A phenylalanine on one of the target's helices sits in the middle of this site, with aliphatic side chains beside it and arginines and a histidine farther out. The target is a cupin domain-containing protein from Acidimicrobiia. All structures and binding effects described here are predictions, and nothing has been measured.

Target sequence: MHPTAHDSDTLHWHASGATAPATVSERPPLTVGAVGNEIKRLRKLRGRTLEKLASQAGVSAGLLSQVERGQGNPSFNTLVQVAHALGIPVARLMAGEQISSPVVRRNERRRLNLGNNDDLVLAELLTARLDSALEAIRIVTEPGYSTENTPFVHDGEEFGIVLEGTHAVNVGGVHYVLEAGDSISYSSTIPHWYENPGDVTSVSLWVVTPPSF

Starting minibinder, 94 residues: GYNELAWQTFDALMKYYDVRYKYGPDDPVGLRILEELLNKMESLIKAMKKAGEKDPKVRKAAEKAEKALNEYKKTGDISKLMELGKLLMEVLNQ

In silico complex, binder last:
Amino acid sequence: MHPTAHDSDTLHWHASGATAPATVSERPPLTVGAVGNEIKRLRKLRGRTLEKLASQAGVSAGLLSQVERGQGNPSFNTLVQVAHALGIPVARLMAGEQISSPVVRRNERRRLNLGNNDDLVLAELLTARLDSALEAIRIVTEPGYSTENTPFVHDGEEFGIVLEGTHAVNVGGVHYVLEAGDSISYSSTIPHWYENPGDVTSVSLWVVTPPSF
Amino acid sequence: GYNELAWQTFDALMKYYDVRYKYGPDDPVGLRILEELLNKMESLIKAMKKAGEKDPKVRKAAEKAEKALNEYKKTGDISKLMELGKLLMEVLNQ
């Protein structure tokens, strides 16, 4: 085996403008066979029987069986229900990830409900993918905000970095005060909670895997 | 043609339902996606009506889509967006 010399061809791209072809790719047609294969694959990966998935999706087992074999004419609602029962976006099921933007613009961030009604905290989702293996969250807290009374425990790992102000994290009873620029990581299986012990707004960025909400 | 616009509209529809499912019907980002979806649907229907001048099947599909869209706008009945999803699947699968 020898290296190819394809780069010396050259090419180029010079007369550009004139007629450079657009790299437009045409999307393939939707088919029940492709969708059905993906449903079956994901169902087996998650260890579910056909009957259990059908029940969870609120569709008949016979219909789901037909769809998995590439047969039938499933409704859009059926496919949405099955995808969501599998815990994935319907877009993943239908056409893959090409319709998802990897970019979350500043003004398009989703606010997360942390199970509280406190005006002292804002949590914003920074990652776009609904089925991602990780999440990144921007947390803004005002002085005095604390989750000490409701510590967190869940599978996974967390990484955080303070961007502005002061943020304190208690991990397993050890209290760490972080200033802007400081970072921390720990297993989420250790009880943990956080607060803003300072006198100004705190801004921090957190990456969690797997997603905890 | 209208094929690319139909794909863009279908993509917006799927994204809307995913956001609605995960974050609820009142999520602000979901509502903005819904607005974009409705605008794309109007543009798609206009393009399909033009193509339907020479193709009765396309004209009929455009009329069905327009009726469902107008009913949704009048009533907020989410089932009308489900009808649009079915129609888009038929258009894109043909």

That phenylalanine is F76, and the binder surrounds it with F10, L13, M14 and Y17 from helix 1 and M82 and M89 from helix 4. Each design makes one mutation in the reference, meaning the best binder so far, which is initially the starting sequence.

V29Y enlarges a valine on binder helix 2 that rests against target R110. The design is predicted to bind more weakly. It has no reliable pose, so we can only suppose that the ring is too bulky here.

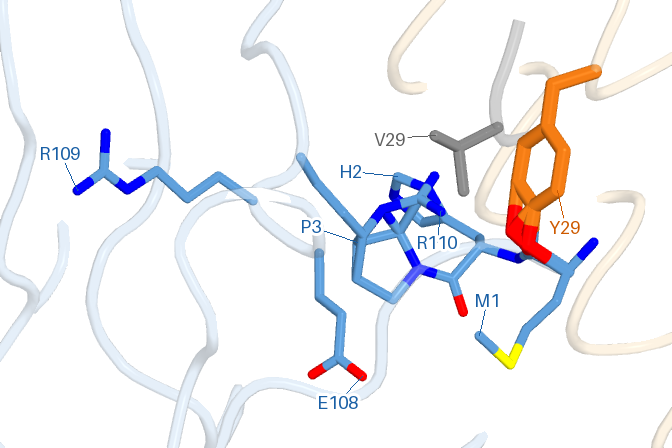
V29Y near target E108, R109 and R110, with the old side chain gray, the new one orange and target residues blue. Only one of the repeated predictions is pictured each time, with dashes for its possible hydrogen bonds; a bond that most other predictions lack is treated as absent in the text.

Y23M changes a helix 1 tyrosine that also lies against target R110. Computed binding goes down. The new contacts are uncertain, but a flat ring may be a better partner for arginine than a flexible chain.

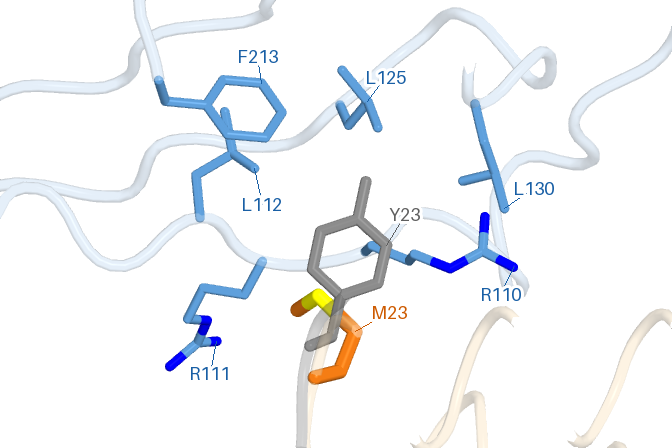
Y23M laid onto the reference pose, with target R110, L112 and F213.

Binder D11, on helix 1, forms a salt bridge with target R27 and touches I99, and D11N removes its charge. This is expected to reduce affinity. No dependable pose emerges, though with the shape nearly unchanged, lost attraction to R27 is the likely cause.

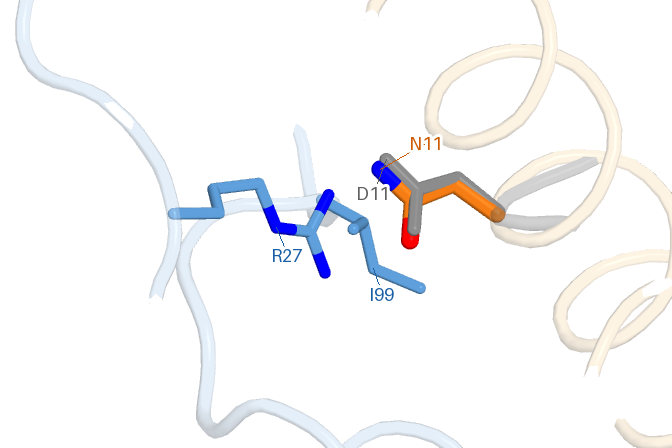
D11N on the reference pose, beside target R27 and I99.

D18F replaces a helix 1 aspartate that hydrogen bonds to target H84 and the backbone of V90 and A91, while contacting P89, V90 and L130. The design is inferior by the score. Its placement is unresolved, but phenylalanine cannot make those hydrogen bonds, which probably matters.

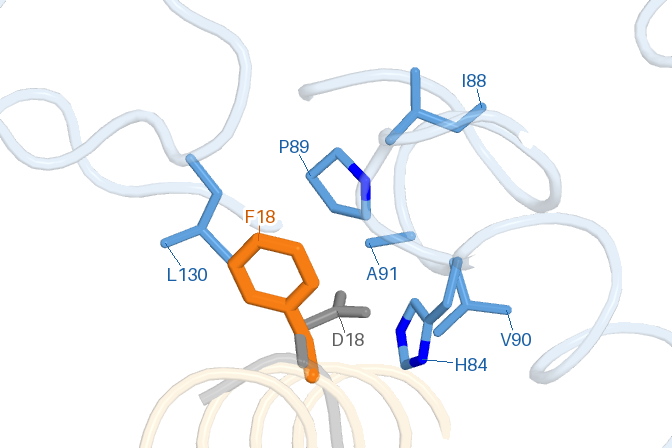
D18F overlaid on the reference, with target H84, P89, V90 and A91.

W7Y shrinks the helix 1 aromatic that leans on target R27 and L30. Predicted binding is weaker, and the model cannot place the binder with confidence. Tyrosine may cover this loop less fully than the broad indole does.

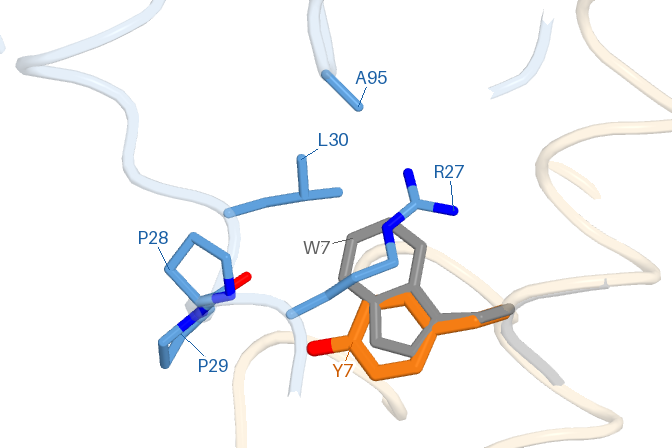
W7Y on the reference pose, along target R27 through L30.

On helix 4, M89F alters a methionine nestled among target F76, L79 and M94. Computed binding falls. Without a trustworthy pose the reason is a guess, but a rigid ring may fit poorly where methionine can bend.

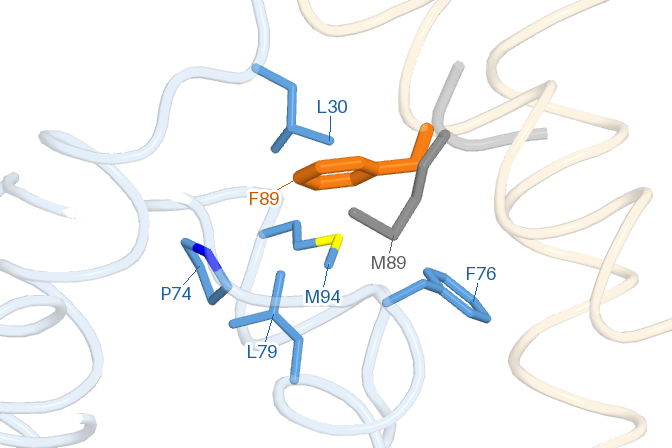
M89F with target L30, F76, L79 and M94.

Y21L puts leucine in place of the helix 1 tyrosine lying against target H84. The mutation is expected to lower affinity. The resulting geometry is unclear, although the histidine plausibly prefers an aromatic neighbor.

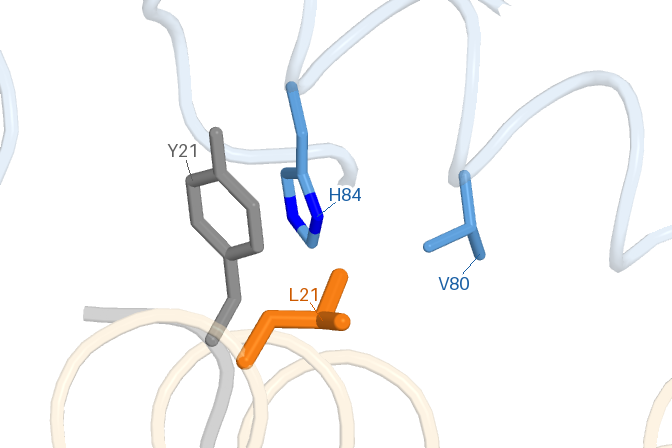
Y21L laid onto the reference pose, near target V80 and H84.

D18Q offers a longer, neutral, polar side chain where binder D18 bonds to target H84 and the V90 and A91 backbone. The design is predicted to bind more weakly and lacks a settled pose. Polarity alone seems insufficient, so aspartate's charge or reach may count.

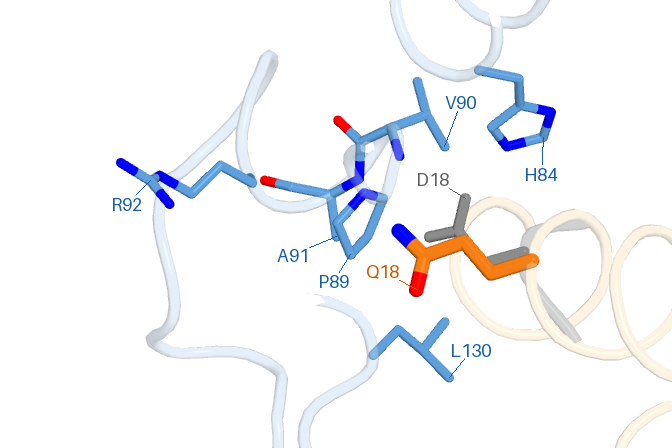
D18Q overlaid on the reference, with target H84, V90, A91 and R92.

Y23T swaps the binder ring on target R110 for a small, branched alcohol. It is inferior by the score, with no contacts I would trust. Since methionine also falls short, the missing ring is the simplest shared explanation.

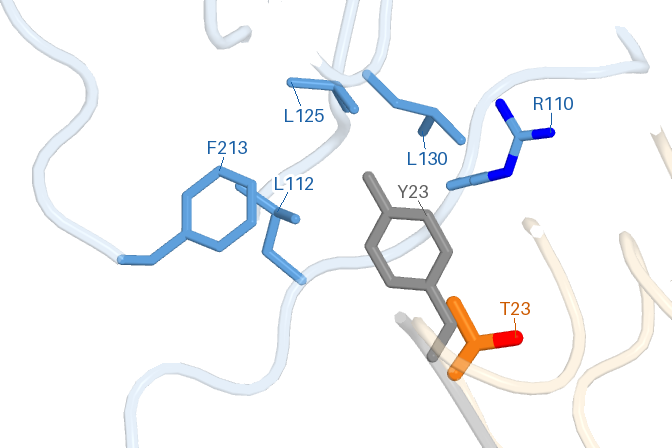
Y23T on the reference pose, with target R110, L112 and F213.

Binder M82, on helix 4, touches target F76 and N77, and M82Y makes it aromatic. Computed binding drops. The binder's position is uncertain, but as at position 89, the space beside F76 may suit a pliable chain better.

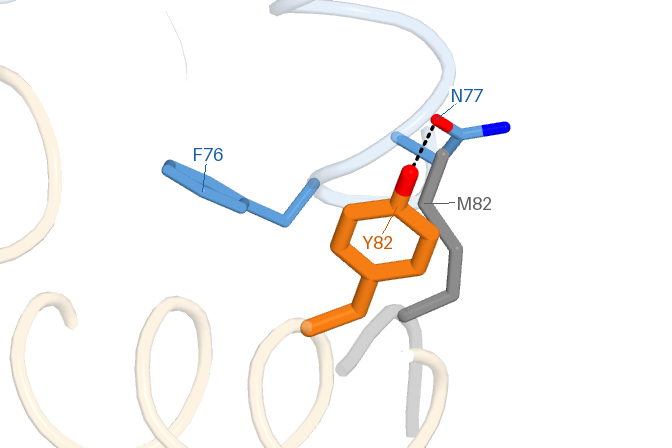
M82Y beside target F76 and N77.

D18V puts a compact hydrophobe where the binder's aspartate meets target H84, P89, V90 and A91. This is expected to reduce affinity. No clear pose results, and I infer that staying small cannot make up for losing the carboxylate.

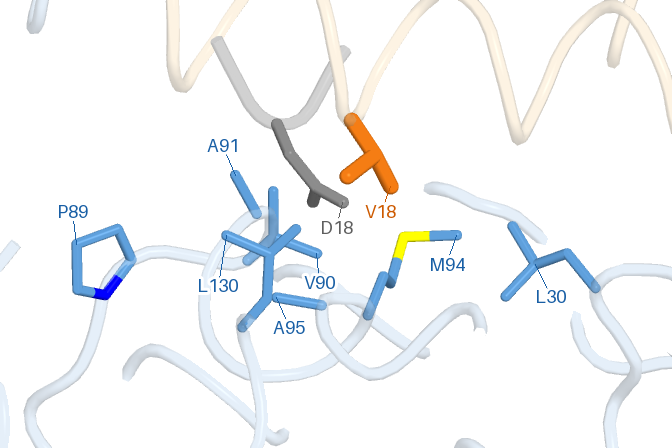
D18V with target P89, V90, A91 and M94.

D18I replaces the same aspartate, and its bonds to target H84 and the nearby backbone, with a somewhat larger hydrophobe. The design is inferior by the score, and its docking is doubtful. Extra nonpolar surface apparently does not repay those hydrogen bonds.

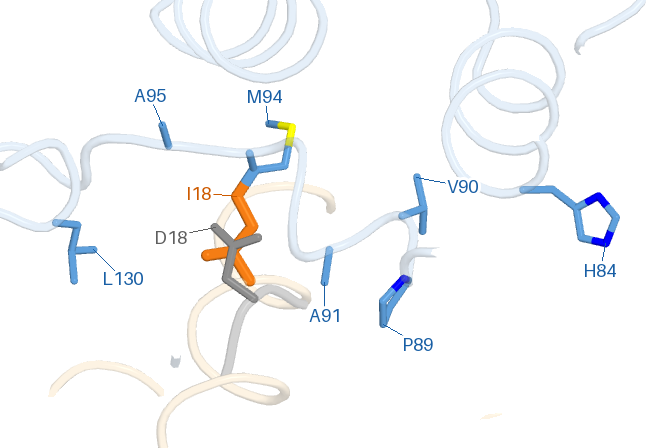
D18I with target H84, P89, V90 and A91.

Y17R introduces a positive charge where a helix 1 tyrosine contacts target F76. Predicted binding weakens. The arginine cannot be located reliably, but burying its charge beside a phenyl ring and aliphatic side chains is probably costly. The starting sequence is still the reference.

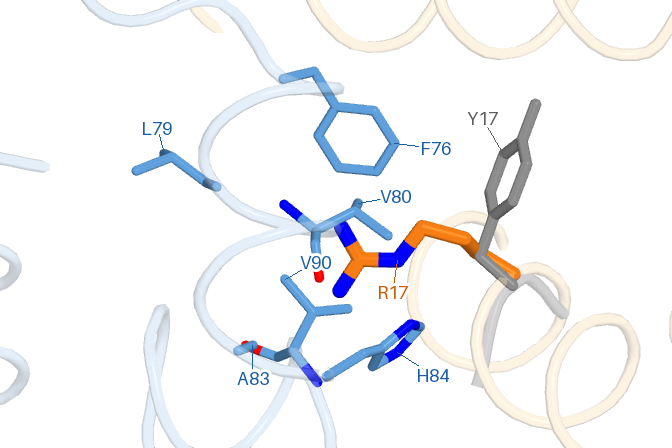
Y17R on the reference pose, near target F76, V80 and H84.

N93S shortens an asparagine at the end of binder helix 4 that only grazes target L30 and T31. Computed binding goes up, and this design becomes the reference. Serine just brushes target P29 and L30, so the contacts do not explain the gain.

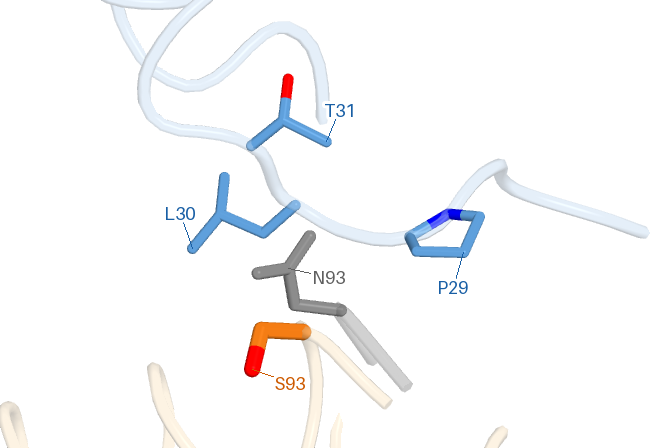
N93S beside target P29, L30 and T31.

With S93 in place, Y17M exchanges the binder tyrosine on target F76 for methionine. The design is predicted to bind more tightly, and the mutation is kept. M17 reaches both F76 and V80 of the target, while the pose shifts and binder F10 loses touch with target L30. A flexible, uncharged chain may fit this hydrophobic surface better than either tyrosine or arginine.

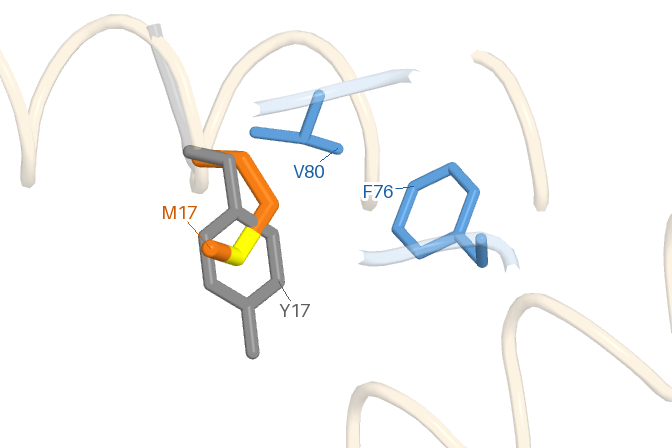
Y17M with target F76 and V80, the old binder laid onto the new pose.

L92F enlarges a helix 4 leucine whose backbone hydrogen bonds to the backbone of target L30. Computed binding goes down sharply, so leucine stays. There is no credible pose to inspect, but the ring might keep the two main chains from meeting.

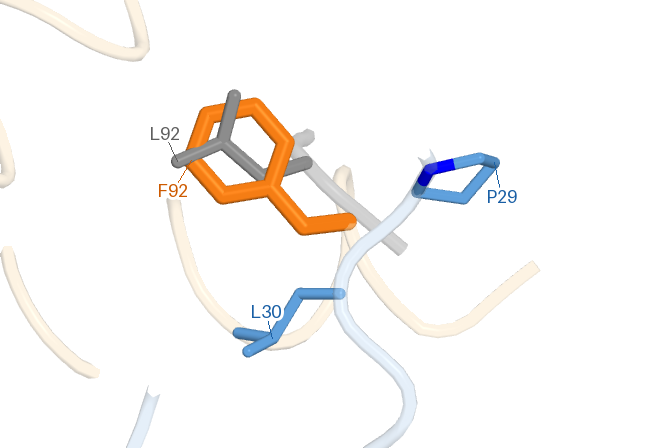
L92F on the reference pose, beside target P29 and L30.

In the current reference, binder D18 hydrogen bonds to target H84 and the V90 backbone and contacts P89 and F213. D18L substitutes a nonpolar side chain of similar shape. The design is predicted to bind far more weakly and is set aside. Its pose is indeterminate, but the loss again points to the carboxylate, which every replacement here lacks.

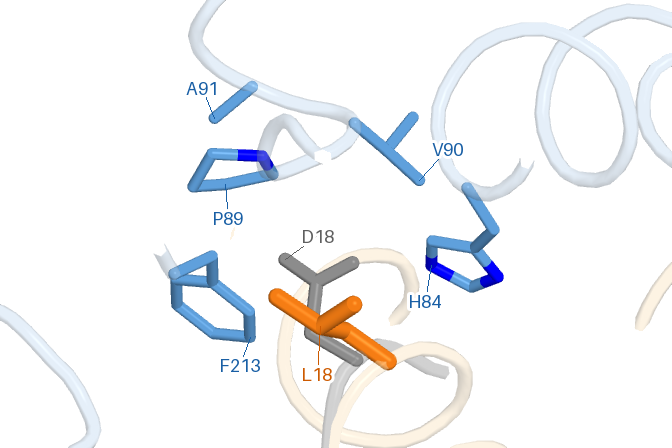
D18L overlaid on the reference, with target H84, P89, V90 and F213.

K86D reverses the charge of a helix 4 lysine that hydrogen bonds to target N73 and the backbone of P74. The mutation is expected to enhance affinity and is retained. In a shifted pose, D86 sits against target S75 and hydrogen bonds to the F76 backbone, and binder M89 also picks up S75. Aspartate is a good acceptor for an exposed amide at the start of a helix, which may be its role here.

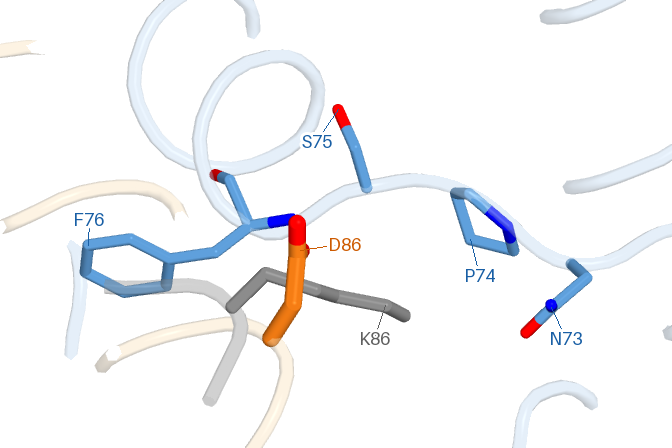
K86D with target N73, P74, S75 and F76.

The best design overall combines Y17M, K86D and N93S. It is far superior to the start by the score, and its interface is modelled with confidence.

Final sequence: GYNELAWQTFDALMKYMDVRYKYGPDDPVGLRILEELLNKMESLIKAMKKAGEKDPKVRKAAEKAEKALNEYKKTGDISKLMELGDLLMEVLSQ

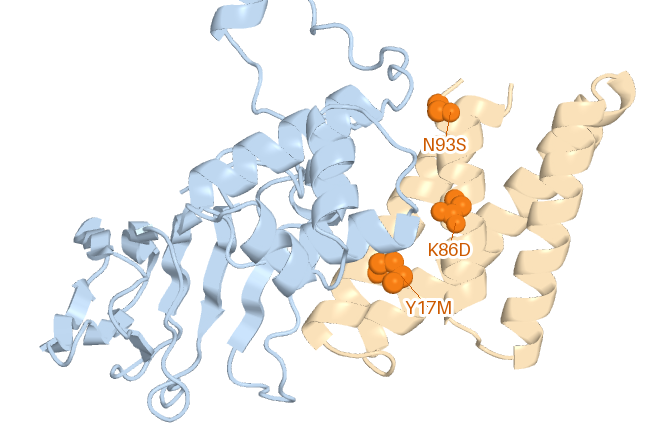
The whole final complex, with the target pale blue, the binder pale orange and the Y17M, K86D and N93S side chains as orange spheres.

The predictions favor a pliable hydrophobic collar around target F76. Binder M17, M82 and M89 each outrank the aromatic alternative at their position. F10, L13 and M14 complete the collar, although no mutation tests them.

Around that core, they favor short acidic side chains with specific partners: binder D18 with target H84 and the V90 backbone, binder D86 with the target's F76 backbone, and binder D11 with target R27. Aromatics do well at the edges, with binder W7 on target R27 and L30, and binder Y21 on target H84. Binder Y23 and V29, which initially touch target R110, also outrank their replacements. Near the C terminus, binder L92 keeps its backbone bond to target L30, and serine is preferred at 93 for no evident reason.

The computed results argue against extra bulk at binder positions 29 and 92, arginine at 17 and neutralizing D11. Most consistently, they argue against giving up the aspartate at 18.